# Tuning an antibody Fv against a gp18 domain-containing protein

The target is the cyanophage baseplate Pam3 plug gp18 domain-containing protein from Vibrionaceae.

Target sequence: MKVKFSFNTYYSETRVSVTLDSVGYDIELIWLDVEELWIASVYQNGRAVTEGRVVVVDMDLFGNIPNVGKLTFEGEKPNRNNIGVDCFLFYYEVSNV

Starting Fv, numbered sequentially along each chain: VH: EVQLVESGGGLIQPGGSLRLSCAASGFKLSSSDMSWVRQAPGKGLEWVSVIDTGGNTYYADSVKGRFTISRDNSKNTLYLQMSSLRAEDTAVYYCAREVNFNLVYWGQGTMVTVSS VL: DIQMTQSPFTLSASVGDRVTITCRASQSIFSNLNWYQQKPGKAPKLLIYAMGRLGSGVPSRFSGSESGTDFTLTISSLQPEDFATYYCQQDFMYPFTFGQGTKVEIK

Structure prediction before any mutation:
């Protein structure tokens, strides 16, 4: 399956809960005003799966985790105003190909 | 200017096969996710299939195993190969260009009628 | 598959009326809900996408809102060109699914 997330980024911090392949996650985005970049964190049952990752396109947030899909930002270079506009978070289920 | 022109529709008997084409202009077909959406006469919209920029394909359950989406980037053309056609496949078939999952650009459609 | 339940199926209104159409998703789709307008014999046109954003060239009398899995399209003051069928559509995951449509007719 392929999933696109529409986040509300009006505020500099947003958090969503989602079920991916029958596993529940919390995904958090925080804008760092001084650094002028987004950071992403992913939690499962309150435990960090990955934490404080600089948001860049084509980077898999689940890259170090066996037997899970790919969670990645795709589109234009992320800025304060374009998450959910032309830069999107996608989840791709594990592919056997 | 983005344009999408569908062709290849017509009358076909149940069990038959038909290939629809969608000629694209004003953009490179390979740079966008491309969908087929159909609408039976007097009915609502039904999403049929997509091919994404990476070449991955996805299908509605109603057509899975019978329809194949493909593209020819050298001709800037999207295809829908339909086989094992049923009366319920009778519809206007639209091709649509996705912009960030949104079906923003649509063709005018081509009619497929499946009847004996 | 995510089911989209749209209501009403038909709505009669006068020019100037406030029109409200609702759509319910069978599961959470976050803000991944689009609205399309379709006039007879024409292809659909994107009106509203994620978080109530207006499509290109769409007048500000159109707005979208959401509460949980319930989504609402509002036309604040109906104009003659707004007679059409309106569809909601989830774009959270494939397969994309549409509501059955709401035909808005002039009274």
């Amino acid at each position: 399956m392929k999933v696109k997330f529409s986040f509300n980024t009006y505020y500099s911090e947003t958090r969503v809960s989602v079920t991916l392949d029958s596993v529940g996650y919390d995904i958090e985005l925080i804008w760092l005003d001084v650094e002028e970049l987004w950071i992403a964190s992913v939690y499962q049952n309150g435990r960090a799966v990955t934490e404080g990752r600089v948001v860049v396109v084509d980077m898999d947030l689940f890259g170090n985790i066996p037997n899970v899909g790919k969670l990645t930002f795709e589109g234009e270079k992320p800025n304060r105003n374009n998450i959910g506009v032309d830069c999107f978070l996608f989840y791709y289920e594990v592919s056997n190909v | 200017e983005v344009q999408l022109v569908e062709s290849g529709g017509g009358l076909i008997q149940p069990g038959g096969s038909l290939r629809l084409s969608c000629a694209a202009s004003g953009f490179k077909l390979s740079s966008s996710d491309m969908s087929w959406v159909r609408q039976a006469p007097g009915k609502g919209l039904e999403w049929v299939s997509v091919i994404d920029t990476g070449g991955n394909t996805y299908y509605a359950d109603s057509v899975k195993g019978r329809f194949t989406i493909s593209r020819d980037n050298s001709k800037n053309t999207l295809y829908l190969q339909m086989s094992s056609l049923r009366a319920e496949d009778t519809a206007v078939y639209y091709c649509a260009r996705e912009v960030n999952f949104n079906l923003v650009y649509w063709g005018q459609g081509t009619m497929v009628t499946v009847s004996s | 598959d995510i089911q989209m339940t749209q209501s009403p199926f038909t709505l009669s209104a006068s020019v100037g009326d406030r029109v409200t159409i609702t759509c319910r998703a069978s599961q959470s789709i976050f803000s991944n809900l689009n609205w399309y307008q379709q006039k007879p014999g024409k292809a659909p046109k994107l009106l509203i996408y994620a978080m109530g954003r207006l499509g290109s060239g769409v007048p500000s009398r159109f707005s979208g809102s959401e509460s949980g899995t319930d989504f609402t399209l509002t036309i604040s003051s109906l104009q003659p060109e707004d007679f059409a069928t309106y569809y909601c559509q989830q774009d959270f995951m494939y397969p994309f699914t549409f509501g059955q449509g709401t035909k808005v007719e002039i009274k």

Every structure and effect on binding described here is a computed prediction, plausible perhaps, but not measured.

## CDR-L1, CDR-L3 and CDR-H3

Round 1 tries light N32L in CDR-L1. Carrying this change, the binder forms a predicted interaction with the target that is weaker than that of the starting design, which remains the incumbent, the best design so far. Leucine is about the size of asparagine, but its side chain cannot form hydrogen bonds. Neither version docks reliably, so there are no contacts to explain the loss.

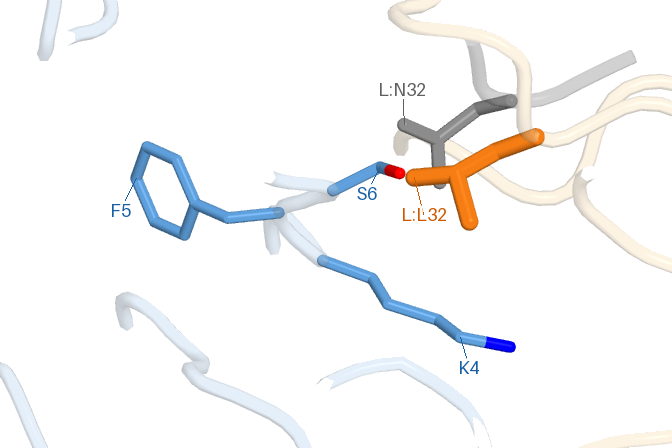
Light N32L, with the old side chain in gray, the new one in orange, and target K4, F5 and S6 in blue. Throughout, dashed lines are the polar contacts of just the one model drawn; the description keeps to bonds found in a majority of the models.

Round 2 makes light Y94F in CDR-L3. Following this change, the Fv is expected to bind the target more weakly. Only the tyrosine hydroxyl is removed, which suggests that it is useful, but the binder's placement is too uncertain to identify a partner for it. Tyrosine stays.

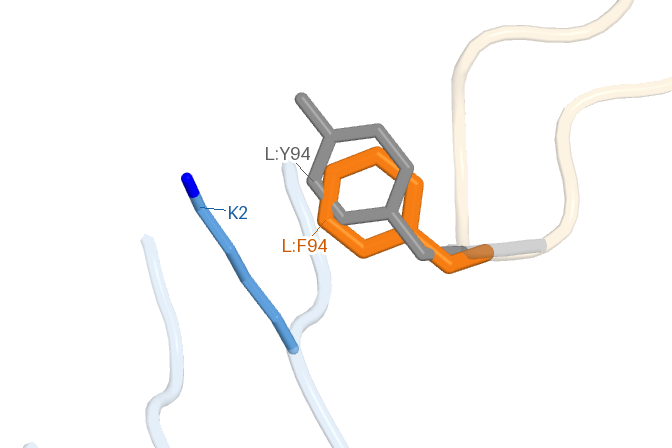
Light Y94F, shown with target K2.

Round 3 tests heavy F101M in CDR-H3. Computed affinity after this change stands about level with that of the incumbent. The variant does settle into a defined position, with the methionine against target K2, K4 and F90. A clearer placement need not mean stronger predicted binding, and the change is set aside.

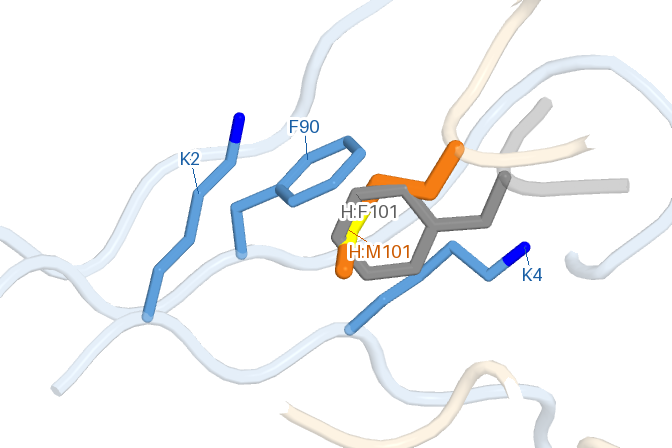
Heavy F101M, shown with target K2, K4 and F90.

In round 4, introduce light N32I and what you get is a decline in predicted binding. The complex is again too uncertain to read. Since leucine and isoleucine both fall short, the polar amide probably matters at this position, and asparagine stays.

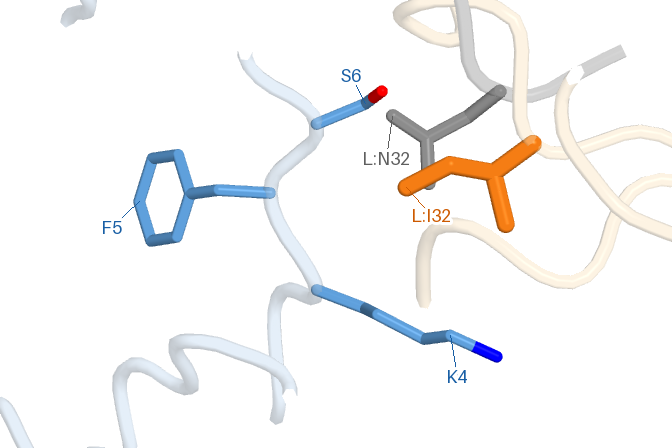
Light N32I, shown with target K4, F5 and S6.

## CDR-L2 and CDR-H2

Light R53N, applied to CDR-L2 in round 5, yields what is modelled as a tighter binder. With arginine the Fv has no dependable placement. With asparagine it docks, and the new residue hydrogen-bonds to the backbone of target G84 while resting against V85. A short, neutral amide plausibly suits this loop backbone better than a long, charged side chain. This variant becomes the incumbent.

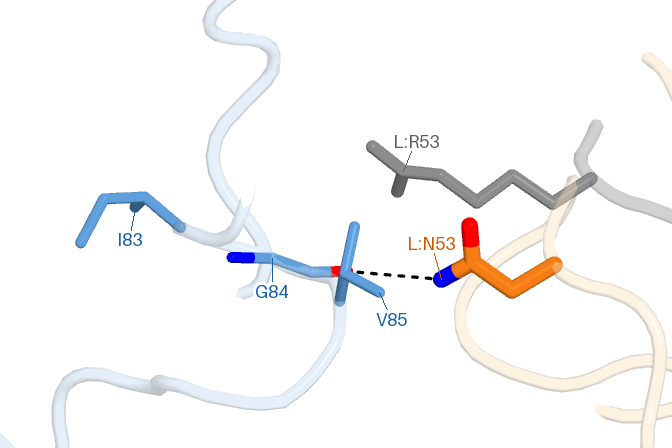
Light R53N, shown with target I83, G84 and V85.

Round 6 brings heavy D52Q in CDR-H2. Carrying it, the binder is predicted to interact far more weakly than the incumbent does. The aspartate only grazes target K2, yet with glutamine the docking becomes unreliable. So slight a contact hardly explains so large a loss, though a negative charge can attract a lysine without close packing. Aspartate is kept.

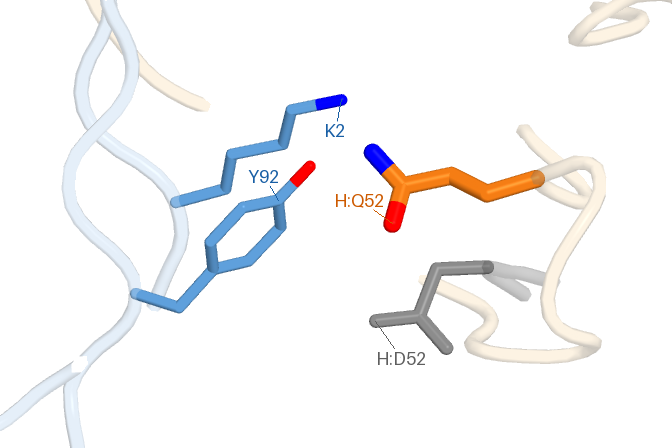
Heavy D52Q, shown with target K2 and Y92.

## CDR-L1 and the target's N-terminal segment

Round 7 tries light F30L. Following this change, the Fv is predicted to bind about as strongly as before. Phenylalanine lies against target F5 and V18, and leucine keeps both while reaching V16. Light N32 also gains contact with target S6. Elsewhere, heavy F101 loses target V3, light A50 loses target F88, and light Y49 gives up its hydrogen bond to the target V85 backbone. The gains and losses may offset one another, and the incumbent stays.

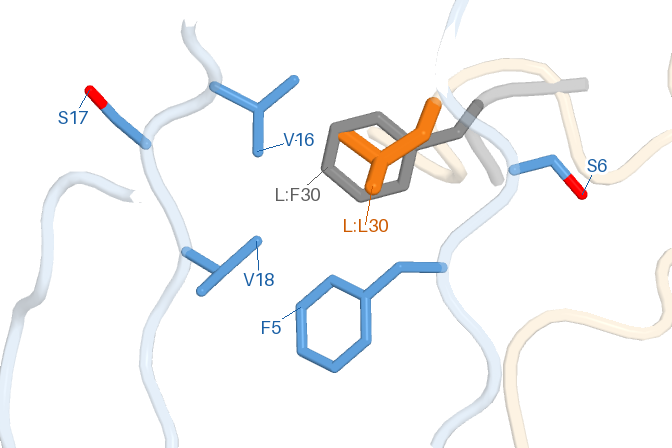
Light F30L, shown with target F5, S6, V16, S17 and V18.

Round 8 moves one residue along, to light S31N. Predicted affinity after this change stands above that of the incumbent. Serine only brushes target S6, whereas asparagine sits firmly against it. The larger side chain seems to close a small gap while staying polar enough for this loop. The new incumbent carries light S31N/R53N.

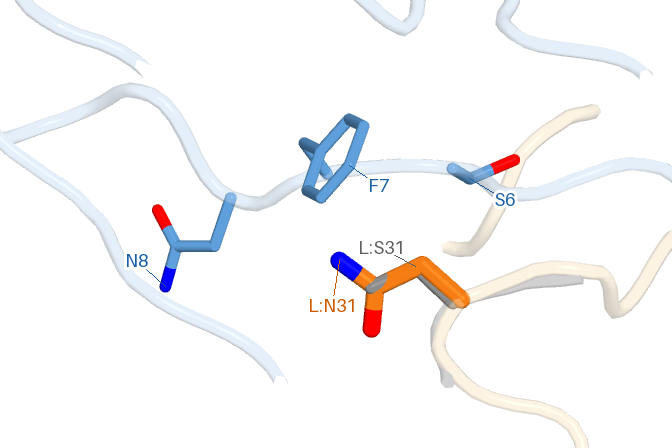
Light S31N, shown with target S6, F7 and N8.

Introduce light N32D in round 9 and what you get is a steep decline in modelled binding. In the incumbent, the asparagine lies against target K4 and hydrogen-bonds both to its backbone and to target S6. The aspartate variant has no trustworthy placement. Aspartate has nearly the same shape, but it is charged and its side chain cannot donate a hydrogen bond. A need for that donor would also fit the leucine and isoleucine results. Asparagine stays.

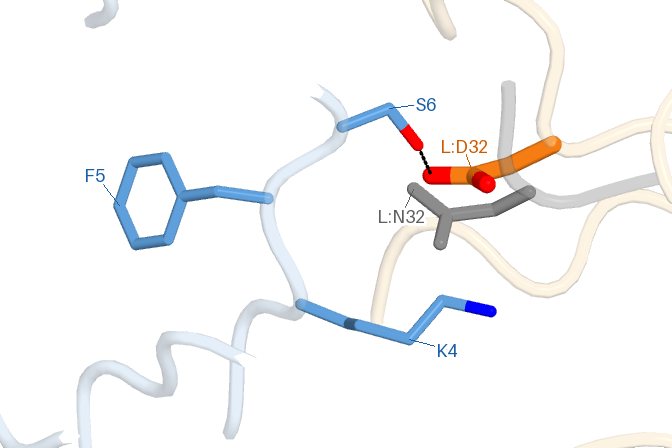
Light N32D, shown with target K4, F5 and S6.

## CDR-H3 and the light-chain framework

Heavy F101D, applied in round 10, yields a far looser binder in the prediction and is dropped. The phenylalanine ring nestles among target K2, V3, K4 and F90, while with aspartate the complex is no longer well defined. Nearby lysines might seem to invite an acid, but lysine also has a long hydrocarbon stem. This position probably needs nonpolar contact with those stems and with target F90.

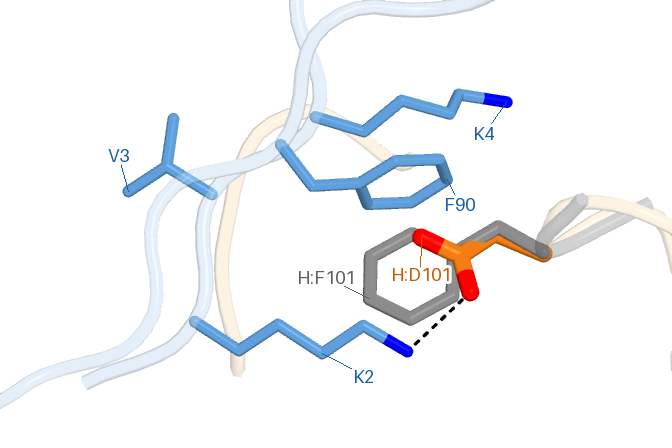
Heavy F101D, shown with target K2, V3, K4 and F90.

Round 11 makes a framework change, light Y49K. Carrying it, the binder forms an interaction computed to be much weaker than the incumbent's. Tyrosine both leans on target V85 and hydrogen-bonds to its backbone, and the lysine variant cannot be placed with confidence. A flexible, charged chain is probably a poor substitute for a rigid ring that holds a hydroxyl in position. Tyrosine is retained.

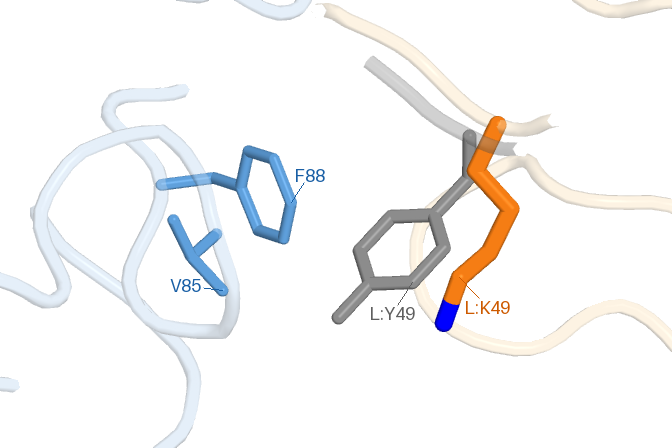
Light Y49K, shown with target V85 and F88.

Round 12 tests heavy F101Y. Following this change, the Fv is expected to bind more weakly. The ring keeps target F90 but shifts its packing from K2, V3 and K4 to E74, G75 and F88. The tyrosine hydrogen-bonds to the backbone of target G75 and, through its own backbone, to target K4.

Other contacts shift too. Heavy D52 gains a salt bridge to target K2, heavy Y58 meets the same lysine, and light N32 trades packing against target K4 for F5. Heavy N100 loses both its backbone hydrogen bond to target K4 and its contact with F88. Accommodating the hydroxyl apparently costs more than the new bonds return, and the incumbent stays.

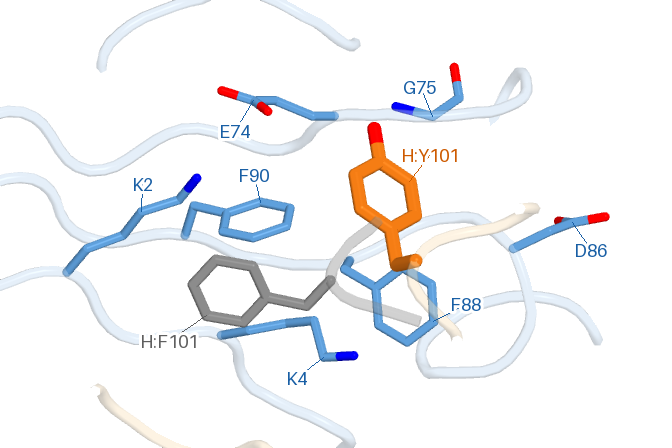
Heavy F101Y, shown with target K2, K4, E74, G75, F88 and F90.

Round 13 returns to heavy F101M, now alongside light S31N/R53N. Predicted affinity after this change stands far above that of the incumbent, and the variant takes its place. Methionine keeps the contacts with target K2, K4 and F90 but not V3, and light N32 loses a hydrogen bond to target S6.

These contacts do not explain the gain. A flexible nonpolar chain may fit among the lysines more easily than either ring, without the charge of aspartate. The same change is neutral in round 3, so its benefit appears to depend on one or both light-chain changes.

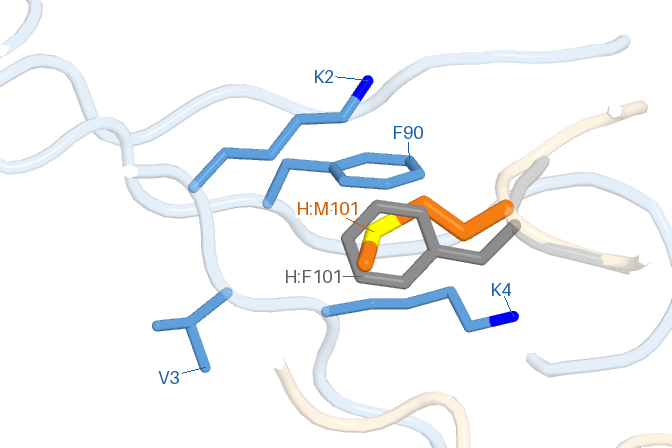
Heavy F101M, shown with target K2, V3, K4 and F90.

## Aromatic side chains in CDR-H2 and CDR-L1

Introduce heavy Y58F in CDR-H2 for round 14, and you get no appreciable shift in predicted binding. Either ring rests against target M1, so the hydroxyl seems to add little. The incumbent keeps its tyrosine.

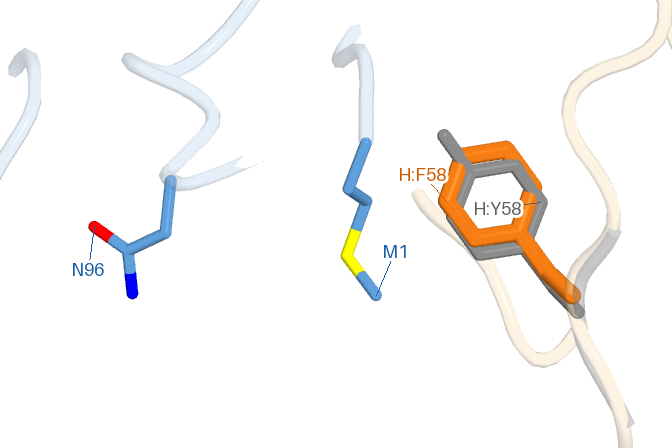
Heavy Y58F, shown with target M1 and N96.

Light F30L, applied to the present incumbent in round 15, yields what is expected to be a looser binder. Phenylalanine now spans target F5, V16 and V18, and leucine falls short of V18. Light N32 regains a hydrogen bond to target S6, but light A50, N53 and F92 lose their packing against target F88, V85 and K4, respectively. Unlike in round 7, leucine reaches nothing that the ring does not already cover, which may be why it now carries a cost. Phenylalanine stays.

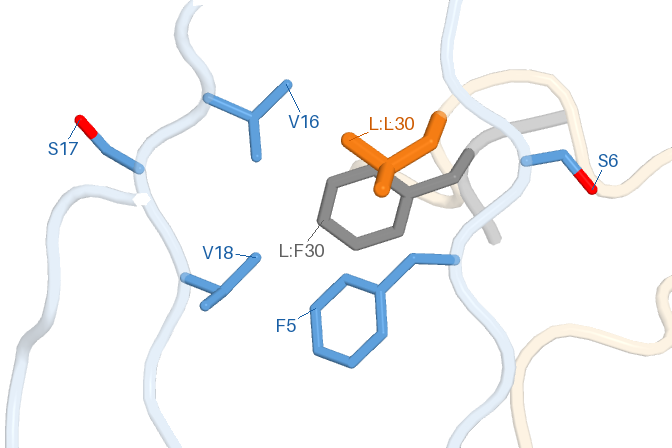
Light F30L, shown with target F5, S6, V16, S17 and V18.

## The whole interface

The best design combines light S31N/R53N with heavy F101M. Its interface is modelled with confidence, and it is predicted to bind far better than the starting Fv.

Final sequence: VH: EVQLVESGGGLIQPGGSLRLSCAASGFKLSSSDMSWVRQAPGKGLEWVSVIDTGGNTYYADSVKGRFTISRDNSKNTLYLQMSSLRAEDTAVYYCAREVNMNLVYWGQGTMVTVSS VL: DIQMTQSPFTLSASVGDRVTITCRASQSIFNNLNWYQQKPGKAPKLLIYAMGNLGSGVPSRFSGSESGTDFTLTISSLQPEDFATYYCQQDFMYPFTFGQGTKVEIK

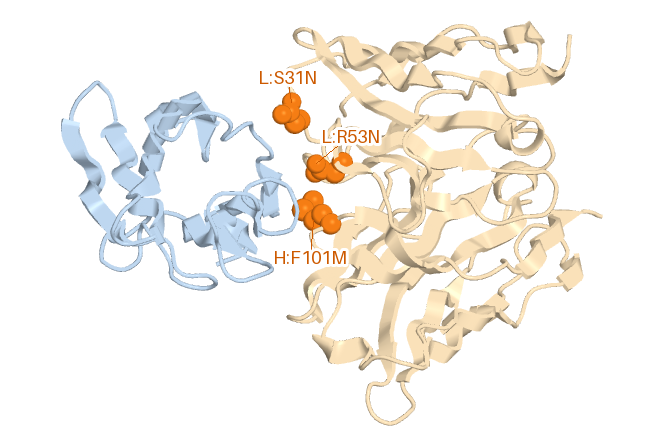
The final complex, with the target in pale blue, the binder in pale orange, and the side chains changed by light S31N/R53N and heavy F101M as orange spheres.

The predictions favor a binder that grips the target's N-terminal strand with a mix of charges, hydrogen bonds and nonpolar contact. Heavy D33 forms a salt bridge with target K2, and light D91 forms one with target K4. The backbones of heavy N100 and light F92 also hydrogen-bond to target K4. Light F92 and M93 cover target V3, while heavy N100 and light A50 meet target F88. None of these binder positions is varied, so their roles rest on the modelled structure alone.

Among the tested positions, the predictions favor a flexible nonpolar methionine at heavy 101 and a phenylalanine at light 30 over target F5, V16 and V18. They favor asparagine at light 31 and 32 beside target S6, and at light 53 beside target G84 and V85. Tyrosine is preferred at light 49 and 94, and aspartate at heavy 52, while either tyrosine or phenylalanine serves at heavy 58.

The predictions disfavor replacing the amide at light 32 with an aliphatic or acidic side chain, putting aspartate or tyrosine at heavy 101, and swapping the acid at heavy 52 for glutamine. They also weigh against long, positively charged side chains at light 49 and 53, which face the target loop around V85.